The most distinctive residue of this site was an aspartate, set in a loop between two strands and flanked by greasy side chains. It belonged to a lipocalin family protein from Aquiflexum, possibly just one domain of it, and the binder was a nanobody.

The target: MSIFLLAGCQDDAQDIEKWIIGTWNIDRYVQETYVDGIIAGESESVNQGEIVFKKDGTGEDLGGNFEGSEFEWENTKSNLFLTAGGSTTSYVIEEFSTNKFVFSITETNDRSKSVERWYFSK

The starting nanobody: QVQLVESGGGSVQAGGSLRLSCAASGNIPRIYSMGWFRQGPGKEREGVASIDLEPGSQYYTDSVKGRFTISQDNAKNTIYLQMNSLKPEDTAMYFCAGFNFQFRRGGKPVVFDYWGRGTQVTVSS

Predicted structure:
């Protein structure tokens, strides 16, 4: 029996909680819009400031990328939750390592889908 | 008021080719991308190909890659769809669309879209 199946996933959540702490550069912000399953528009912004995740579960958005300059955070192995102004937003963690991570959010309506993606480094 | 007018549809045997055109006219607000969409009998409308008008990046749905080519003529506010190696499953009403987007940080972009009335493509075996 393979030992790696679930232990990696559990370790990944605890590893994310541990390693996300600190100051990250927001290297890229990308928005994509899809209509009827095909990409119809894209924008990219680079060097979008810094974000800080603190050990006590709080954080600061020094670049003004998210609502409010201060937030609370928590994570699972696959999602990051940011709470600001009484509202919680769930982001999908697409990639995470000790010095890079990527997360995204997707919103869908009848005619379109939008994806926002942030790329971080430290 | 923006009008998008498709032309070039028709009937062709499988393996054949057609070229669709879509001309934009009228009081044209800024359009950042255009595309081709199709709706076959009993099916939902699906995207076929799109192009960012600047810098000209092209995108295709998987079922048409290698067979269809989208292109533009910026001087005429026109896009084209070259359709090669046509199959019966390509039979559909083909629509041209143009898009303007207002992106908002942390939210869904506001999409303004403009649609033509469509041109029929029928591929017989």
């Amino acid at each position: 029996m393979s030992i790696f199946l679930l232990a990696g996933c559990q370790d990944d959540a605890q590893d994310i909680e541990k390693w996300i702490i600190g100051t990250w550069n927001i290297d890229r912000y990308v928005q994509e819009t899809y209509v009827d399953g095909i990409i119809a528009g894209e924008s990219e912004s680079v060097n979008q400031g810094e974000i800080v995740f603190k050990k006590d579960g709080t954080g600061e958005d020094l670049g003004g990328n998210f609502e409010g300059s201060e937030f609370e955070w928590e994570n699972t192995k696959s999602n990051l939750f940011l709470t600001a102004g009484g509202s919680t937003t769930s982001y999908v963690i697409e990639e995470f390592s000790t010095n890079k991570f990527v997360f995204s959010i997707t919103e869908t309506n009848d005619r379109s889908k939008s994806v926002e993606r942030w790329y971080f480094s430290k | 008021q923006v009008q998008l007018v498709e032309s070039g549809g028709g009937s062709v045997q499988a393996g054949g080719s057609l070229r669709l055109s879509c001309a934009a006219s009228g009081n044209i607000p800024r359009i950042y991308s255009m595309g081709w969409f199709r709706q076959g009998p009993g099916k939902e409308r699906e995207g076929v190909a799109s192009i960012d008008l600047e810098p000209g990046s092209q995108y295709y749905t998987d079922s048409v890659k290698g067979r269809f080519t989208i292109s533009q003529d910026n001087a005429k506010n026109t896009i084209y769809l070259q359709m090669n190696s046509l199959k019966p499953e390509d039979t559909a009403m083909y629509f041209c669309a143009g898009f303007n987007f207002q992106f908002r940080r942390g939210g869904k972009p506001v999409v303004f879209d403009y649609w033509g009335r469509g041109t029929q493509v029928t591929v017989s075996s």

Numbering ran sequentially along each chain, without any antibody scheme. Every structure and every effect on binding came from computational prediction, and none was measured.

That aspartate, the target's D36, formed a salt bridge with the binder's R45 and a backbone hydrogen bond with its G47. The binder's CDR1 and CDR2 met the target's strand around I39 and A40, while CDR3 spread over the neighbouring strands. Each round altered the best nanobody so far, the incumbent, and was compared with it.

## Round 1: position 101

We begin in CDR3, with F to I at position 101, where the phenylalanine lay against the target's A40 and G41. The substitution was predicted to strengthen binding, and it entered the incumbent. Isoleucine kept A40 and reached T33 in place of G41. The binder's F103 also picked up the target's E32, while its W115 left V35. A compact, branched side chain probably fitted among these small residues better than a ring.

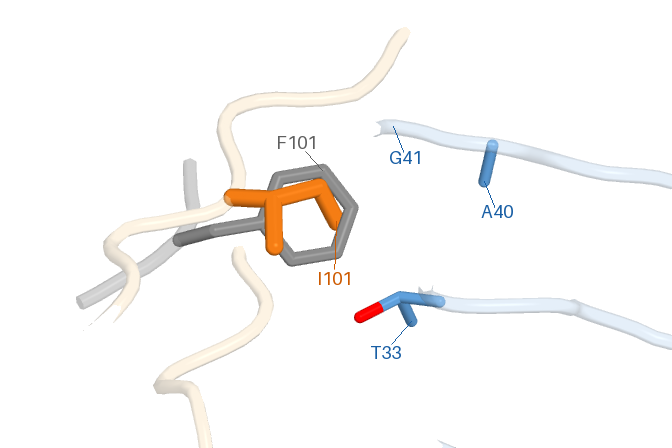
F to I at position 101, with the old side chain in gray, the new one in orange, and the target's T33, A40 and G41 in blue. Throughout, dashed lines are the polar contacts of just the one model drawn; some don't hold up in repeat predictions, and the text doesn't count them.

## Round 2: position 104

Next came R to S at position 104, a CDR3 residue whose backbone hydrogen-bonded to the target's Q31. This was predicted to be harmless, with no gain, so arginine stayed. Serine made the same bond, which suggested that the main chain did the work here.

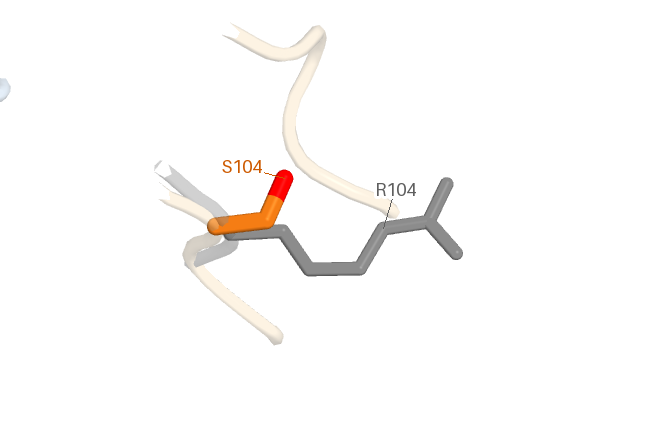
R to S at position 104, with no target residue near enough to be drawn.

## Round 3: positions 59 and 104

This round combined Y to W at position 59 with R to L at position 104. The CDR2 tyrosine rested on the target's I39, and the arginine supplied that backbone bond to Q31. The pair was predicted to be very harmful and was dropped. No reliable complex emerged. The bulkier tryptophan may have fitted poorly, but the two effects could not be separated.

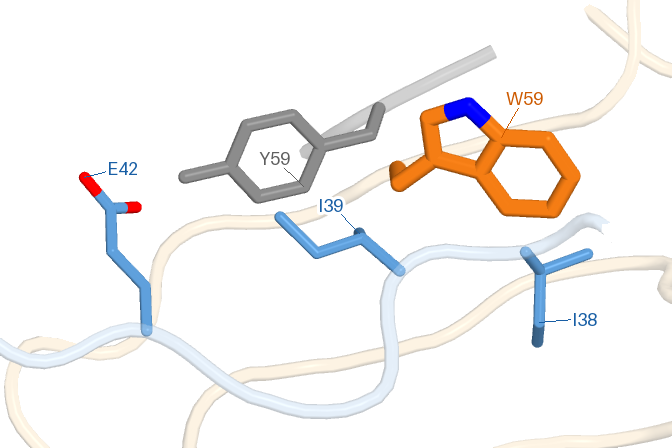
Y to W at position 59, near the target's I38, I39 and E42.

## Round 4: position 33

In CDR1, the substitution was S to P at position 33, where serine hydrogen-bonded to the backbone of the target's A40. Binding was predicted to weaken sharply, and serine remained. Proline touched A40 and G41 without that bond. It also restricts the backbone and lacks an amide hydrogen, so it may have strained the binder's own structure.

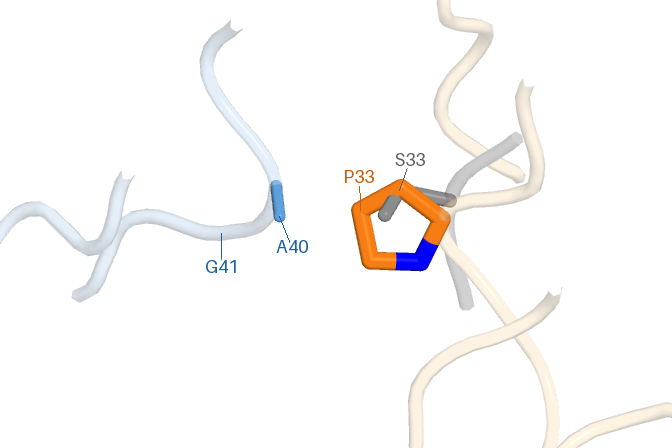
S to P at position 33, beside the target's A40 and G41.

## Round 5: positions 59 and 99

Y to M at position 59 came together with F to P at position 99. The tyrosine leaned on the target's I39, and the CDR3 phenylalanine covered V35 and A40. Together they were predicted to diminish binding greatly, and neither was kept. The variant could not be placed on the target with confidence. Losing both rings could have stripped away nonpolar contact, though either substitution might have been responsible.

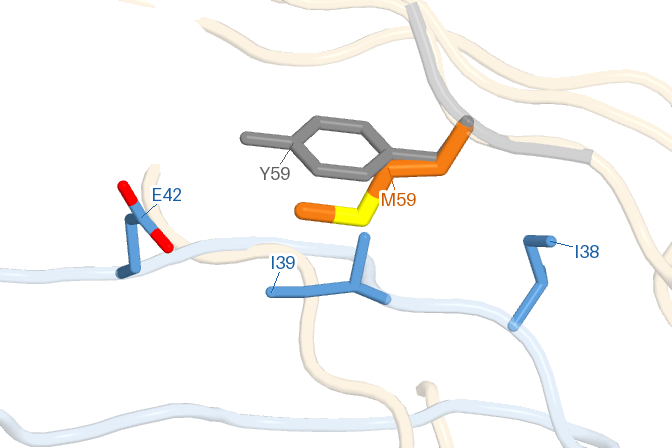
Y to M at position 59, laid onto the earlier design's pose near the target's I38, I39 and E42.

## Round 6: position 103

Back in CDR3, the substitution was F to R at position 103. This ring spread across the target's Q31, E32, G41, E42 and S43. Arginine was predicted to be harmful, so the incumbent stood. It touched and hydrogen-bonded to Q31 alone, forming no salt bridge with either glutamate. A flexible, charged chain apparently could not replace a flat face lying across the strands.

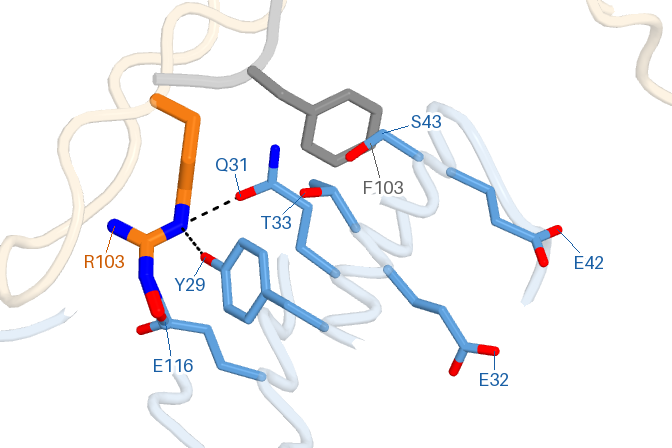
F to R at position 103, among target residues including Q31, E32, E42 and S43.

## Round 7: position 101

With I to N at position 101, a polar amide replaced the isoleucine that sat against the target's T33 and A40. It was predicted to weaken binding and was set aside. Asparagine did hydrogen-bond to T33 and to the backbone of A40. Those bonds probably failed to repay the cost of taking an amide out of water and giving up nonpolar packing.

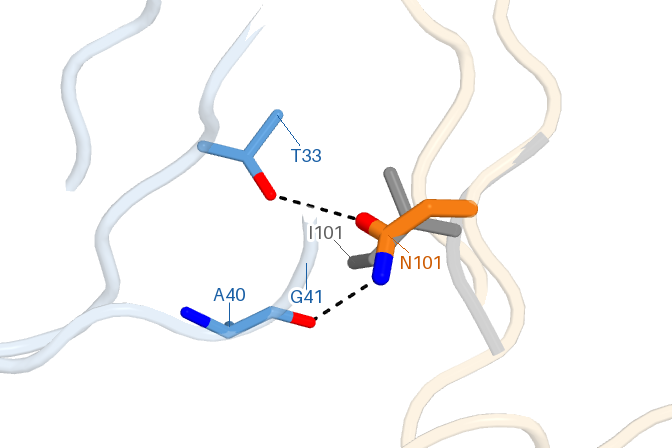
I to N at position 101, with the target's T33, A40 and G41.

## Round 8: position 109

Further along CDR3 came P to F at position 109, where proline touched the target's S114. The substitution was predicted to diminish binding, and proline stayed. Phenylalanine reached widely, to T33, E107, N109, S112, K113 and S114, and made a backbone bond to N109. However, the binder's F103 lost the target's E32, G41 and E42. The loop may have rearranged at the expense of a more valuable contact.

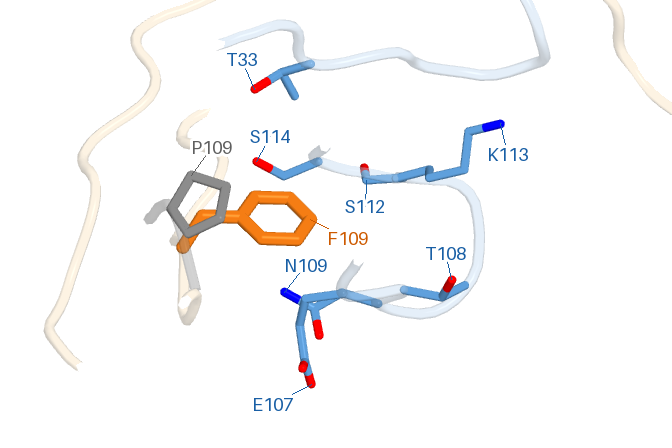
P to F at position 109, with the old binder laid onto the new pose near target residues including T33, E107, N109 and S114.

## Round 9: positions 50 and 101

Here S to R at position 50 accompanied I to R at position 101. The CDR2 serine hydrogen-bonded to the backbone of the target's I39, and the isoleucine met T33 and A40. The combination was predicted to weaken binding severely and was discarded. It gave no trustworthy pose. Long, charged side chains plausibly clashed with this uncharged patch, though neither could be blamed individually.

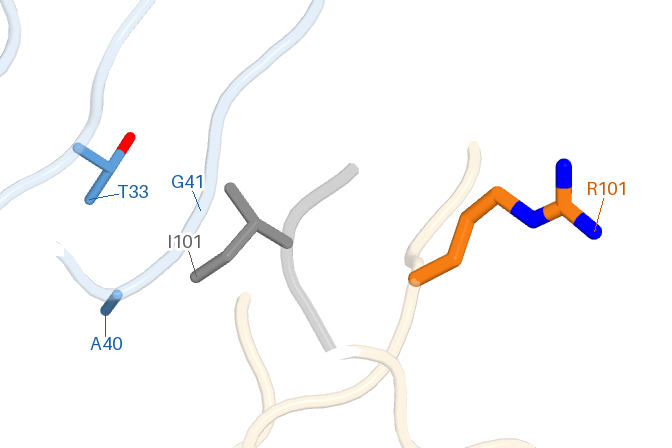
I to R at position 101, laid onto the earlier design's pose by the target's T33, A40 and G41.

## Round 10: position 101

I to V at position 101 shortened the side chain facing the target's T33 and A40. Valine was predicted to leave binding about the same, and isoleucine was retained. It kept T33 and exchanged A40 for G41. Compact, branched and nonpolar seemed to be what counted, more than exact length.

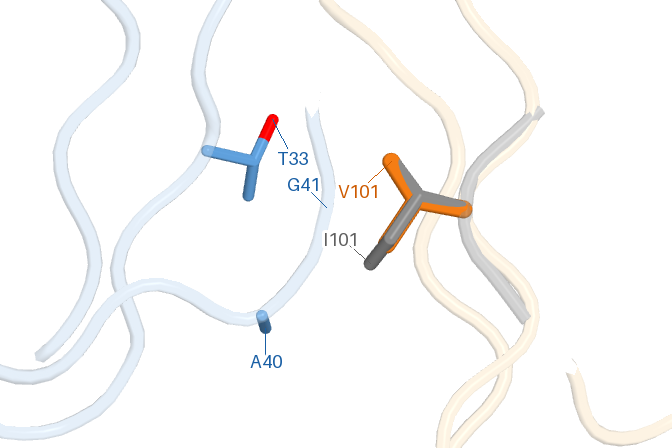
I to V at position 101, next to the target's T33, A40 and G41.

## Round 11: position 59

Y to I at position 59 put an aliphatic group in place of the ring resting on the target's I39. This was predicted to be strongly harmful, and tyrosine stayed. There was no dependable pose, so contacts could not explain the result. Still, with this substitution made alone, it appeared that being nonpolar was not enough here.

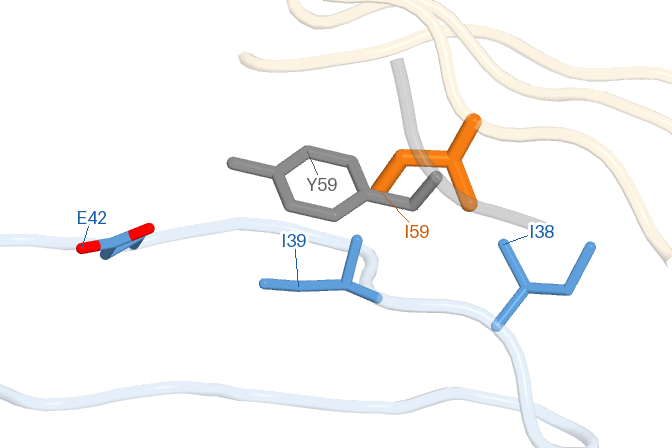
Y to I at position 59, near the target's I38, I39 and E42.

## Round 12: positions 50 and 99

S to E at position 50 was paired with F to W at position 99. The serine bonded to the main chain of the target's I39, while the phenylalanine lay over V35 and A40. Binding was predicted to diminish drastically, leaving the incumbent in place. The binder found no convincing position on the target. Both residues had grown and one had gained a charge, so crowding or charge burial was possible, without a way to tell which.

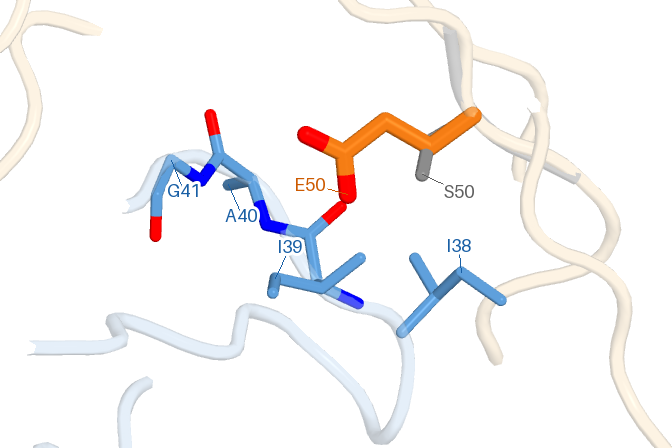
S to E at position 50, laid onto the earlier design's pose along the target's I38, I39, A40 and G41.

## Round 13: positions 33 and 108

This round joined S to F at position 33 with K to M at position 108. The serine bonded to the backbone of the target's A40, and the CDR3 lysine only grazed E107 and N109. The pair was predicted to boost binding, and both passed into the incumbent.

The binder's F33 gave up the hydrogen bond and lay along the target's I39, A40 and G41. Its M108 settled against E107, N109 and S114, with a backbone bond to E107. The binder's P109 also gained the target's T33, while I101 let go of A40. Glycine and alanine leave a strand exposed, which may have suited a ring, and methionine may have packed better than lysine. The credit could not be divided.

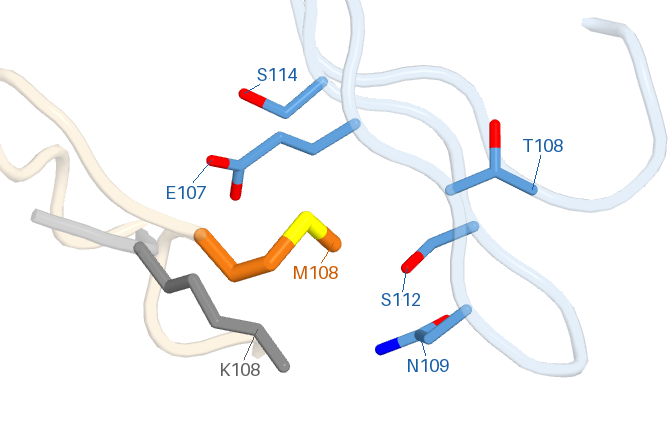
K to M at position 108, with the target's E107, T108, N109, S112 and S114.

## Round 14: position 108

M to Q at position 108 replaced the methionine lying against the target's E107, N109 and S114. Glutamine was predicted to be harmless but no better, so methionine remained. The packing gave way to a hydrogen bond with E107, suggesting that this polar surface accepted either kind of contact.

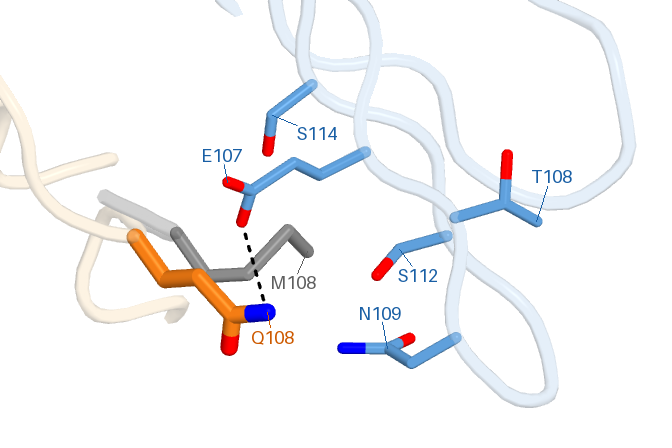
M to Q at position 108, facing target residues including E107, N109 and S114.

## Round 15: position 109

P to F at position 109 was tried on the new incumbent, whose proline touched the target's T33 and S114. It was again predicted to be harmful and was not adopted. The ring met E107, N109 and S114, while the binder's M108 picked up the target's Q31, E32 and T33, and its I101 lost T33. Such shifts suggested that proline helped hold CDR3 in shape.

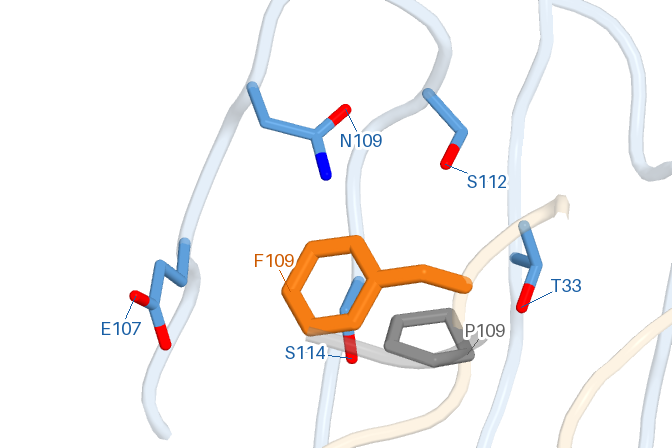
P to F at position 109, near the target's T33, E107, N109, S112 and S114.

## Round 16: positions 59 and 103

Y to N at position 59 came with F to Y at position 103. The first site touched the target's I39, and the second spanned Q31, E32 and G41 through S43. These substitutions were predicted to weaken binding, and both were dropped. Asparagine contacted I38 and I39. The new tyrosine kept most of the old footprint and added hydrogen bonds to T33 and the backbone of G41 and E42. These contacts did not explain the decline or reveal which substitution caused it.

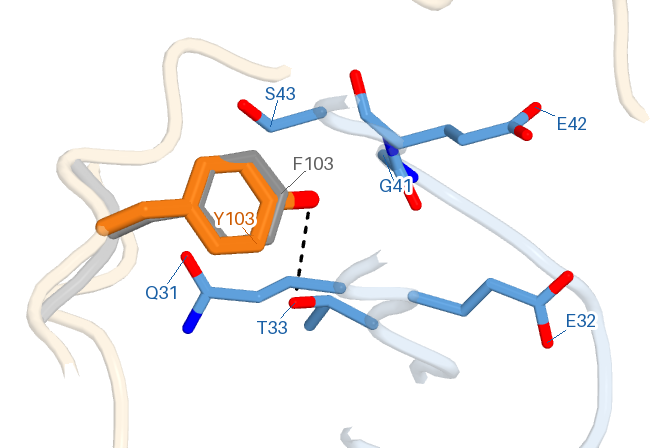
F to Y at position 103, with the target's Q31, E32, T33, G41, E42 and S43.

## Round 17: position 108

M to Y at position 108 brought a ring to where methionine met the target's E107, N109 and S114. The effect on binding was predicted to be neutral, and the incumbent held. Tyrosine kept that packing, extended it to S112, and hydrogen-bonded to S112 and the backbone of K113, though the backbone bond to E107 disappeared. The position seemed tolerant, with extra contacts bringing no advantage.

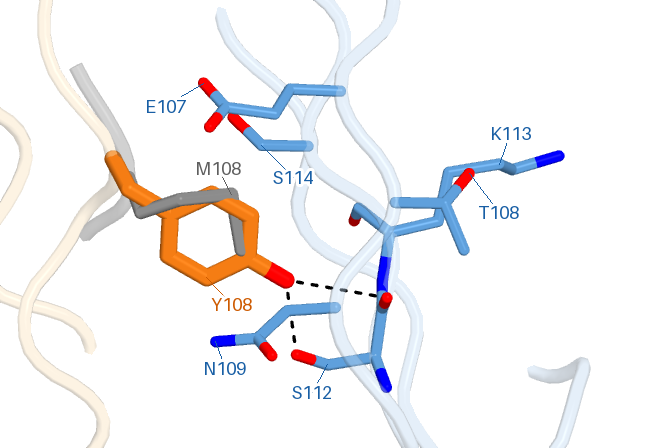
M to Y at position 108, among target residues including E107, N109, S112, K113 and S114.

## Round 18: position 50

In CDR2, the substitution was S to I at position 50, where serine touched the target's I38 and bonded to the backbone of I39. Binding was predicted to weaken greatly, so serine stayed. Isoleucine contacted both residues but could not make the bond, and the binder's F33 lost I39. Despite its greasy neighbours, this spot probably needed a small hydrogen-bonding residue, consistent with the earlier pairs containing arginine or glutamate here.

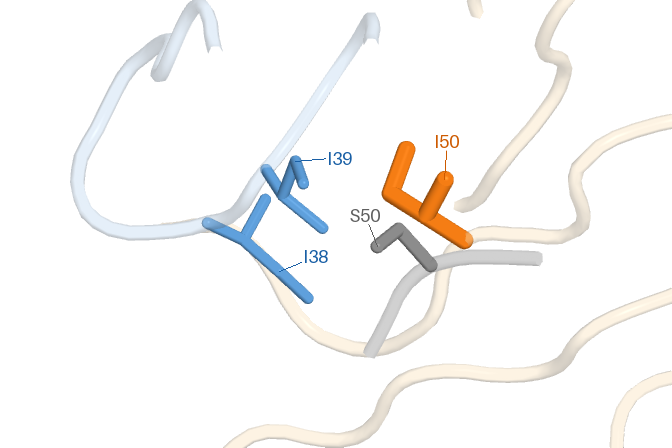
S to I at position 50, against the target's I38 and I39.

## The resulting design

The best design was the incumbent from round 13, carrying S to F at position 33, F to I at position 101 and K to M at position 108. It was predicted to bind far more strongly than the starting nanobody, with moderate confidence in the modelled interface.

Its sequence: QVQLVESGGGSVQAGGSLRLSCAASGNIPRIYFMGWFRQGPGKEREGVASIDLEPGSQYYTDSVKGRFTISQDNAKNTIYLQMNSLKPEDTAMYFCAGFNIQFRRGGMPVVFDYWGRGTQVTVSS

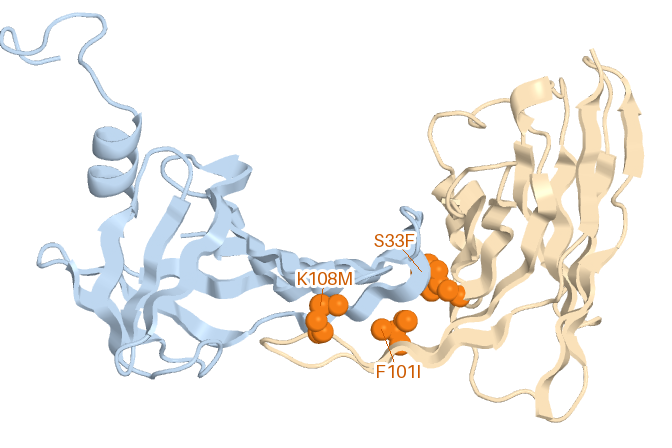
The whole final complex, with the target in pale blue, the binder in pale orange, and the side chains that differ from the start as orange spheres.

So what did this target want? The predictions favored nonpolar cover over its V35 and its stretch from I38 to G41. On the binder, that meant keeping Y59 against the target's I39, with a small serine at position 50 bonding to the backbone. Rings at positions 33 and 99 lay over the target's A40, although neither was tested alone. The binder's F37, R45 and G47 held the loop around the target's D36, but were never varied.

In CDR3, the predictions favored isoleucine or valine at position 101 against the target's T33, phenylalanine at 103 across the strands, and proline at 109. Position 104 accepted arginine or serine, and 108 accepted methionine, glutamine or tyrosine. They argued against proline at 33, bulk at 50, isoleucine at 59, a polar residue at 101, arginine at 103 and phenylalanine at 109, even when such a substitution brought new contacts or hydrogen bonds.